Q: How can a nanobody grip a site that mixes acidic side chains, greasy patches and the backbone of a strand? The target is a thioredoxin domain-containing protein from Pseudomonas.

Target: MNVMTLTDDNFDKDVWLSPSVDKGGALSVVLFTNGVKATGEQLKRSSEKASELLAELAADYNDKVGLSFFEVDYRSNPQTALRFDIQSAPTFLFLQIEEVVGSNTKEWLKAKIDEKIA

Starting nanobody: QVQLQESGGGLVQAGDSLRLSCAASGRTSSILTMGWFRQAPGKEREFVAGIYWSFGRTHYADFVKGRFTISRDNVKNTVYLQMNSLKPEDTAVYYCAAFVVSGSGLFLTVYRYWGQGTQVTVSS

Predicted starting complex, target first:
């Protein structure tokens, strides 16, 4: 199981269209990073350490159905960051997706009935 | 609770255009994204197009890029799918979906609501 990269362009496609979303109860773990990697003798920063942790978790939960791991650079993807009010890195966002089966309501059913007898 | 009502489907010939509409009602203030999916007989439901409700950013499946345009009307809480240059392969039931956020902070539940679907049939 790999950590997948999200952008402003692919978030809805990759998060909402994954096969696990069709089953309800799907969990997406999204790490927002700042994209900074240590160079030379610099110590790793917290975003880079968080990215490494996420990769380890993705490996540990390999083959778990309904669980997906994502990473997104919040500075390069401002629409996604703003959408979820992400102000700093690293930040973990946990999205649980629930299917509303039979999204019909009494009001909706009544409207359909009234439409047919009008 | 969110209710979705599609309209605009029908029978058309290859090359024609159709415009689908999906009106959202109920507790619509927390809609995150709306979009269109389709399902042809014997196939799995597949993504067609989506739109971020707050910013209007659009996304399309590869197979419809350039032919379909998704748009919205925030006042009417309605999303549209303009389908041009229709092909027989576009024949399917088209479903509107809304993704509605619940909660706050960093632990969120997103509820996916579906409409009842509208049939689009494209004859050669």
């Amino acid at each position: 199981m790999n950590v997948m990269t999200l952008t402003d362009d692919n978030f809805d496609k990759d998060v909402w269209l994954s096969p696990s979303v069709d089953k309800g109860g799907a969990l997406s773990v999204v790490l927002f990073t700042n994209g900074v990697k240590a160079t030379g003798e610099q110590l790793k920063r917290s975003s880079e350490k968080a990215s490494e942790l996420l990769a380890e978790l993705a490996a540990d939960y390999n083959d778990k159905v309904g669980l997906s791991f994502f990473e997104v650079d919040y500075r390069s993807n401002p629409q996604t960051a703003l959408r979820f009010d992400i102000q700093s890195a690293p930040t973990f966002l946990f999205l649980q997706i629930e299917e509303v089966v039979g999204s019909n309501t009494k009001e909706w059913l009544k409207a359909k009935i009234d439409e047919k007898i009008a | 609770q969110v209710q979705l009502q599609e309209s605009g489907g029908g029978l058309v010939q290859a090359g024609d255009s159709l415009r689908l509409s999906c009106a959202a009602s109920g507790r619509t203030s927390s809609i995150l994204t709306m979009g269109w999916f389709r399902q042809a007989p014997g196939k799995e439901r597949e993504f067609v197009a989506g739109i971020y409700w707050s910013f209007g950013r659009t996304h399309y499946a590869d197979f419809v890029k350039g032919r379909f345009t998704i748009s919205r009307d925030n006042v009417k809480n309605t999303v549209y799918l303009q389908m041009n240059s229709l092909k027989p392969e576009d024949t399917a039931v088209y479903y509107c979906a809304a993704f509605v956020v619940s909660g706050s902070g960093l632990f969120l539940t997103v509820y996916r609501y579906w409409g009842q679907g509208t049939q689009v049939t494209v004859s050669s």

A: It has to satisfy polar groups while covering hydrophobic ones. Every structure and binding effect here is computed, not measured. Numbering is sequential along each chain, not by an antibody scheme. Each candidate is built on and compared with the template, the best design so far.

Q: Binder R57 in CDR2 forms a salt bridge with target D9 and hydrogen-bonds to D8 and Q79. Binder V110 in CDR3 rests on target W16 and pairs its backbone with Q96 and E98. How would you classify binding after R57G+V110I?

A: Increased, by prediction, so this becomes the template. G57 has no lasting contact, while I110 keeps valine's partners. Its extra carbon may fill space better, but neither change is isolated.

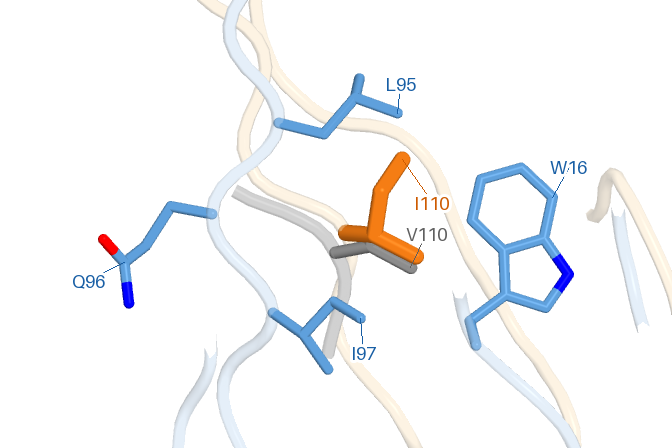
V110I near target W16, L95, Q96 and I97, with the old side chain gray, the new orange and the target blue. Here and below, any dashes link polar atoms that lie close in one sampled model; a bond that most other predictions lack is treated as absent in the text.

Q: In CDR1, binder L32 touches target W16, R83 and F84, and binder T33 hydrogen-bonds to target D12 and R83. Binder T109 touches target E98, and binder R112 forms a salt bridge with target E99. Would L32Q+T33W+T109H+R112Q compromise the hold?

A: Yes, severely, the prediction says. No reliable pose emerges. Losing both a hydrophobic contact and a charge pair could explain it.

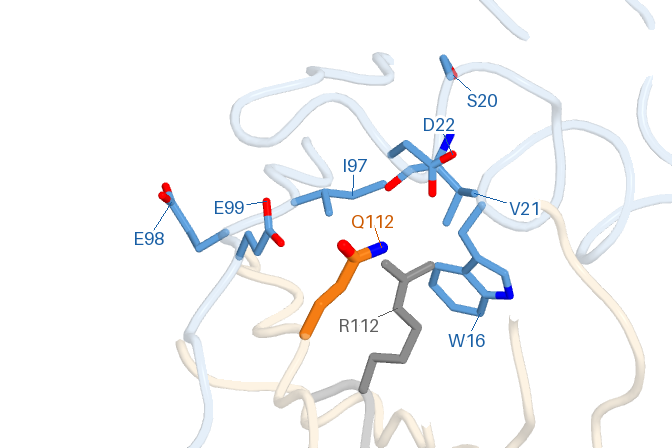
R112Q near target V21, D22 and E99.

Q: In CDR3, binder F107 lies against target F94, and binder Y113 against target V100. Does F107I+Y113I reduce the hold?

A: Yes, the predicted hold is reduced, and the placement is uncertain. Flat rings may cover these strand residues better than branched chains.

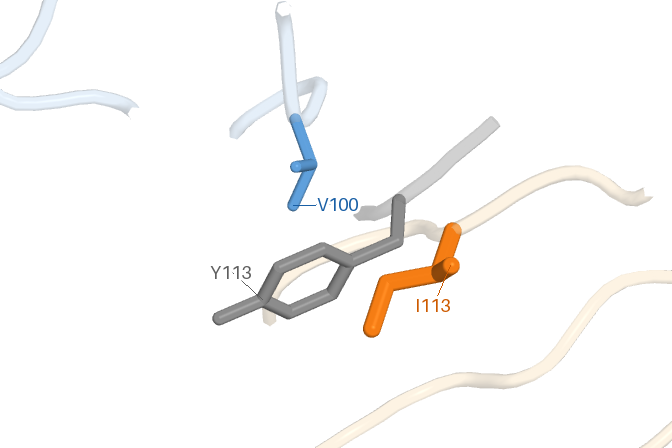
Y113I beside target V100.

Q: Would I110H, replacing the binder's isoleucine against target W16, help or hurt?

A: It is predicted to hurt badly, leaving no dependable pose. A polar ring probably suits this hydrophobic spot poorly.

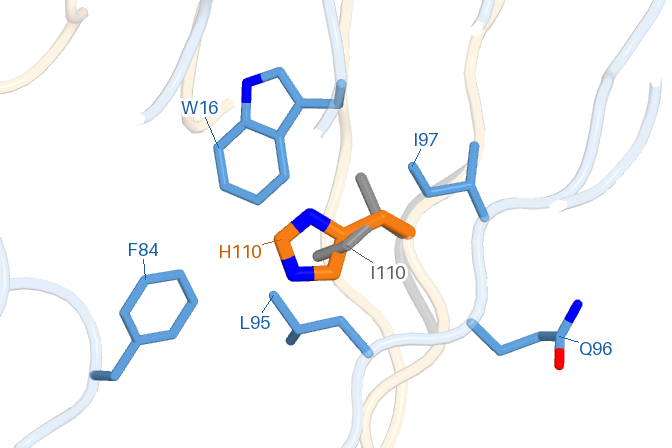
I110H laid onto the earlier design's pose, near target W16, F84, L95 and I97.

Q: How does Y113W, enlarging the binder's ring on target V100, affect binding?

A: Modelled binding decreases. W113 still touches V100, and binder R112 gains a hydrogen bond to the backbone of target W16, so the contacts don't explain the loss.

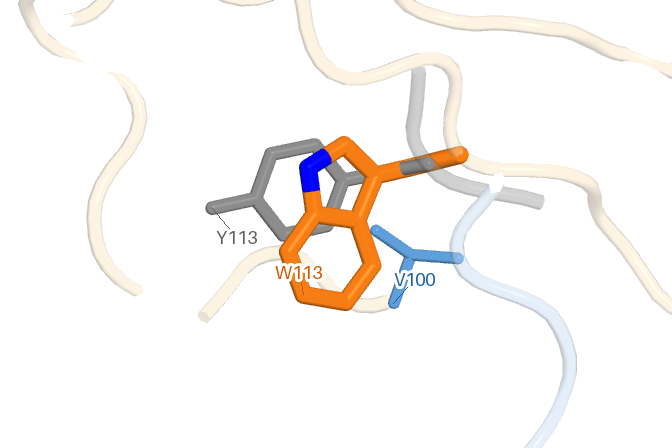
Y113W beside target V100.

Q: Binder L32 and F99 both touch target W16, binder L106 rests on target T91, and binder R112 pairs with target E99. Is L32Q+F99V+L106Y+R112F likely to loosen the grip?

A: Yes, greatly, in a prediction that settles on no clear pose. Thinner cover over W16 and the missing positive charge are plausible causes.

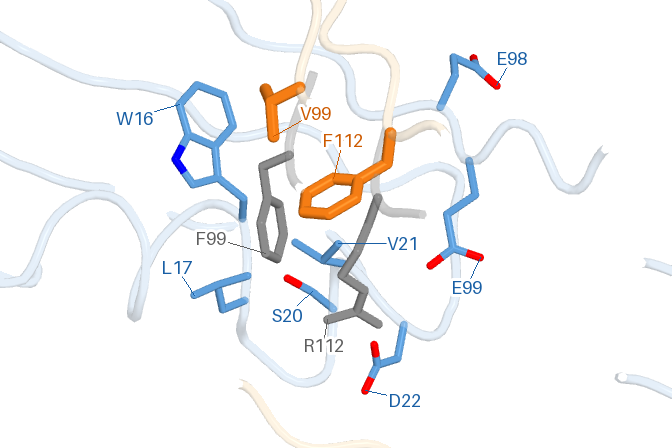
R112F and F99V near target W16, L17, D22 and E99.

Q: Binder G50 grazes target L17. Binder F99 covers target W16 and L17, binder I110 meets W16 too, and binder Y113 meets target V100. Does G50Y+F99L+I110Y+Y113F weaken the hold?

A: Yes, the computed hold is far weaker, with no trustworthy placement. The new tyrosines may crowd the interface, though no single change can be blamed.

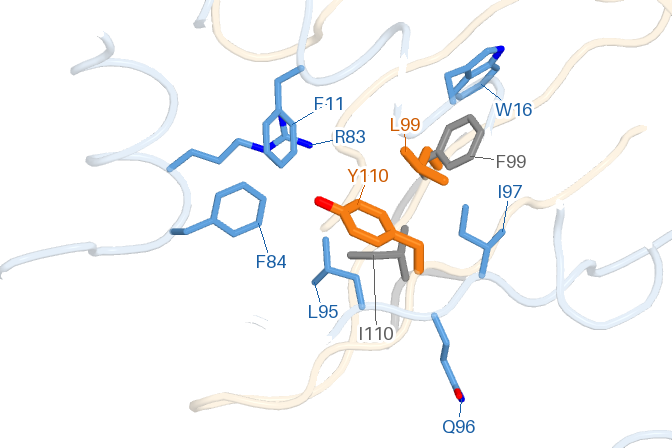
I110Y and F99L near target W16, F84 and L95.

Q: Binder F107 touches target F94, and binder R112 reaches target V21 and E99. Is F107L+R112N a help or a hindrance?

A: A major hindrance, as modelled, and the pose is unresolved. Leucine lacks the ring, and short, neutral asparagine cannot form the salt bridge; either could matter.

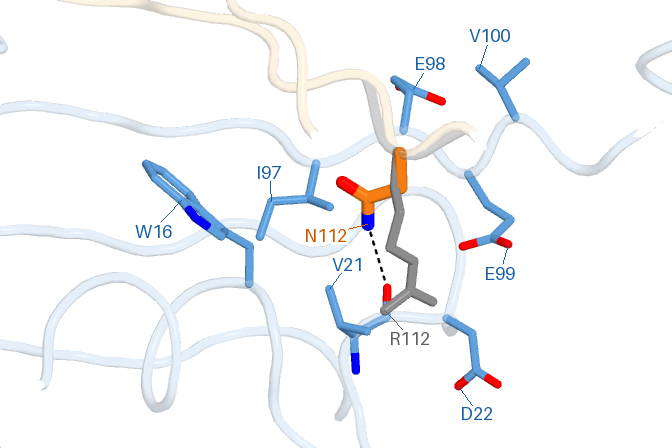
R112N near target V21, D22 and E99.

Q: Binder Y52 in CDR2 lies against target D12 and R83 and hydrogen-bonds to the backbone of D8. Does binding rise, fall or stay level with Y52D?

A: Predicted binding rises sharply, making this the template. D52 forms a salt bridge with target R83, despite the like charge of target D12 nearby. Binder T33 trades its hydrogen bond to target R83 for one to W16. The charge pair may help, as may simply removing a bulky ring.

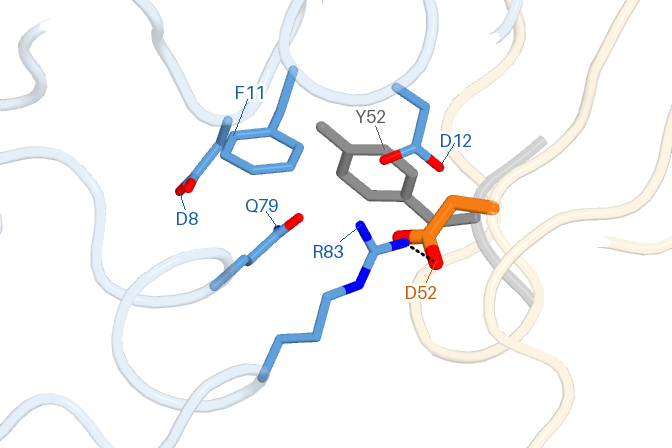
Y52D near target D8, D12 and R83.

Q: Binder S54 in CDR2 has no steady partner. Would S54R compromise the hold?

A: Yes, it is expected to. R54 reaches target L82, and binder R112 gains a salt bridge to target D22, but the binder's framework residues F37 and F47 lose target V21 and K13, respectively. In this setting the binder may shift unfavorably.

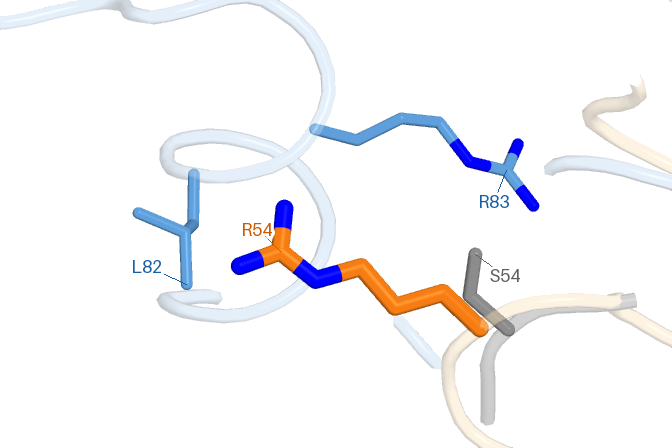
S54R near target L82 and R83.

Q: Binder T33 hydrogen-bonds to target D12 and W16. Along the target's strands, binder L106 touches T91, binder I110 touches I97, and binder Y111 touches E98 and V100. Does T33P+L106I+I110M+Y111R reduce the hold?

A: Yes, the predicted hold drops steeply. Binder I106 moves onto target F92 and F94, binder M110 keeps its partners, and binder R111 forms a salt bridge with target E98. Proline cannot make threonine's hydrogen bonds, which may outweigh that gain.

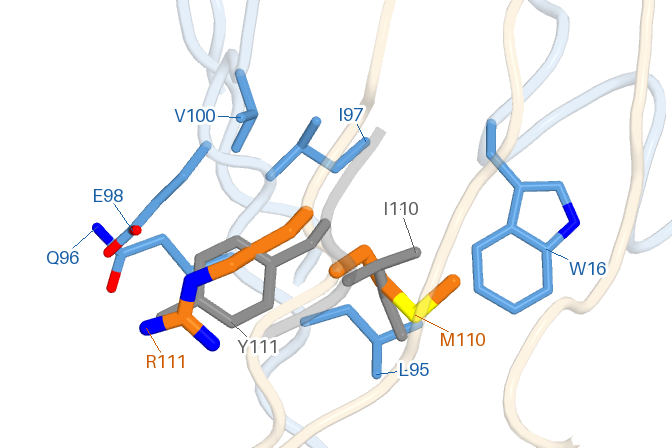
I110M and Y111R near target W16, I97, E98 and V100.

Q: Binder D52 pairs with target R83, binder S54 and G57 have no regular contacts, and binder L106 rests on target T91. Would D52V+S54R+G57R+L106N help or hurt?

A: Help, by prediction, and it becomes the template. Binder V52 nestles against target D12 and R83 without charge repulsion, and binder R54 touches target L82. Binder R57 regains target D8, D9 and Q79, while binder N106 adds a hydrogen bond to the backbone of target F92. The credit cannot be divided, but position 52 evidently can do without a salt bridge.

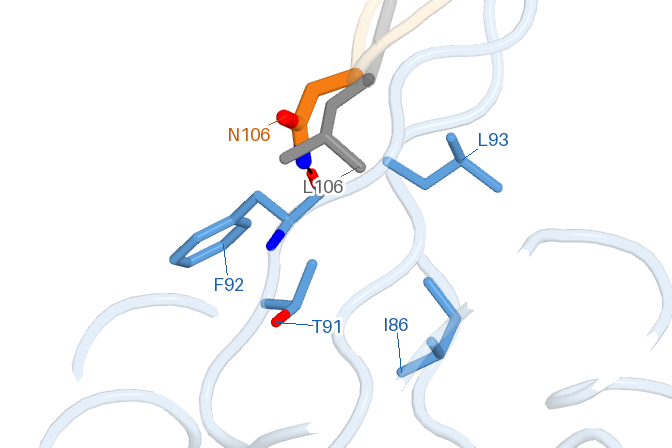
L106N near target T91, F92 and L93.

Q: Binder F55 in CDR2 lies across target Q79, L82 and R83. How would you classify F55Y?

A: Predicted binding is about unchanged, so the template stays. Y55 keeps only Q79, and binder L32 loses target F84 but gains a backbone hydrogen bond to R83. These shifts may roughly cancel.

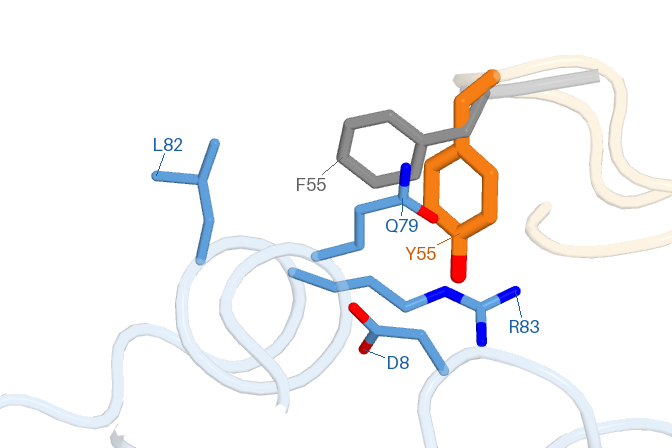
F55Y near target Q79, L82 and R83.

Q: Binder V52 touches target D12 and R83, and binder R57 engages target D8, D9 and Q79. Binder N106 bonds to target F92, and binder I110 now meets target W16, L95 and I97. Would V52Y+R57K+N106G+I110V compromise the grip?

A: Yes, heavily, as computed. Binder Y52 hydrogen-bonds to target R83 but leaves D12, and binder K57 keeps the salt bridge without the bonds to target D8 and Q79. Binder G106 loses target F92, and binder V110 loses target L95 and I97. These losses probably add up.

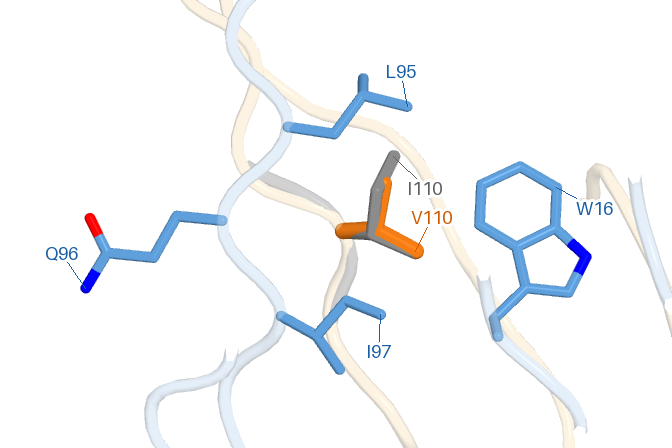
I110V near target W16, L95 and I97.

Q: Binder F55 covers target L82, binder F99 and I110 meet target W16, and binder Y113 touches target V100. Does F55N+F99P+I110V+Y113V lessen the hold?

A: Yes, the modelled hold is much poorer, and no convincing pose appears. Every side chain shrinks, probably removing too much hydrophobic contact.

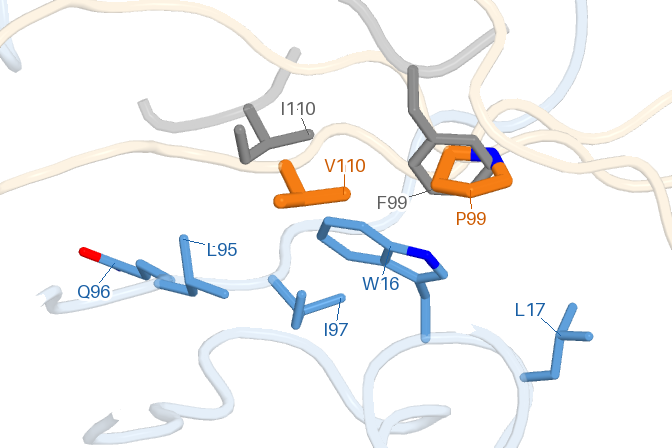
I110V and F99P near target W16, L17, L95 and I97.

Q: Binder L32 sits against target W16 and F84, and binder F99 against target W16 and L17. Would L32D+F99M help or hurt?

A: Hurt considerably, according to the prediction. Binder D32 forms a salt bridge with target R83 but lies near acidic D12 and gives up leucine's contacts. Binder M99 keeps only target W16. A charge pair seems a poor trade for that hydrophobic cover.

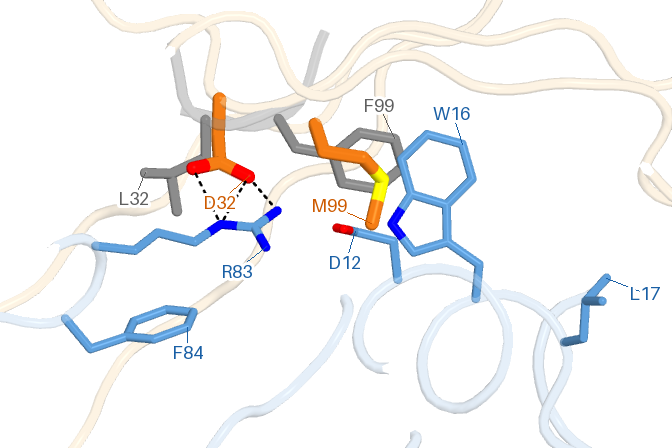
L32D and F99M near target D12, W16, L17, R83 and F84.

Q: Which design comes out best overall?

A: The template formed by D52V+S54R+G57R+L106N. It differs from the start by Y52V+S54R+L106N+V110I and is predicted to bind far better, with a confidently modelled interface.

Final nanobody: QVQLQESGGGLVQAGDSLRLSCAASGRTSSILTMGWFRQAPGKEREFVAGIVWRFGRTHYADFVKGRFTISRDNVKNTVYLQMNSLKPEDTAVYYCAAFVVSGSGNFLTIYRYWGQGTQVTVSS

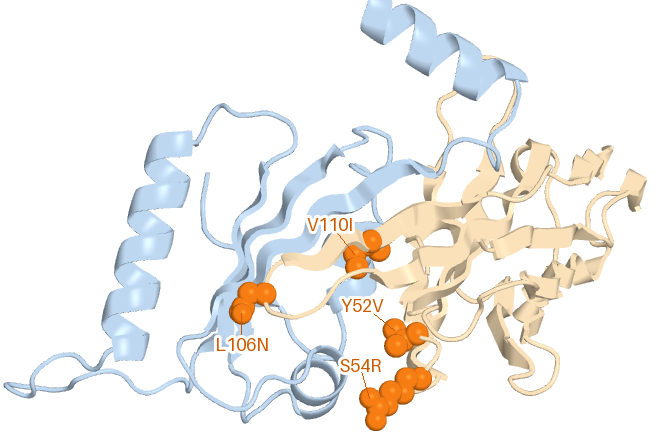
The final complex, with the target pale blue, the binder pale orange and side chains that differ from the start as orange spheres.

Q: What does this target want from a binder?

A: The predictions favor a CDR3 that pairs its backbone with target F94, Q96, E98 and V100, through binder positions 106, 108, 110 and 112. They also favor hydrophobic cover around target W16, L17, F84 and L95, from binder L32, F99, L108 and I110.

At binder position 52, between target D12 and R83, they prefer something smaller than tyrosine. The best design also has binder R57 and R112 facing target D9 and E99, hydrogen bonds from binder T33 and N106, and rings at binder F107 and Y113. Much of that support comes from grouped changes, and binder R54 appears only tolerable in the right company.

The predictions argue against histidine at binder 110, tryptophan at 113 and, less directly, polar residues at 32 or replacing F99 or R112. A new salt bridge is no reason to give up hydrophobic packing or existing hydrogen bonds.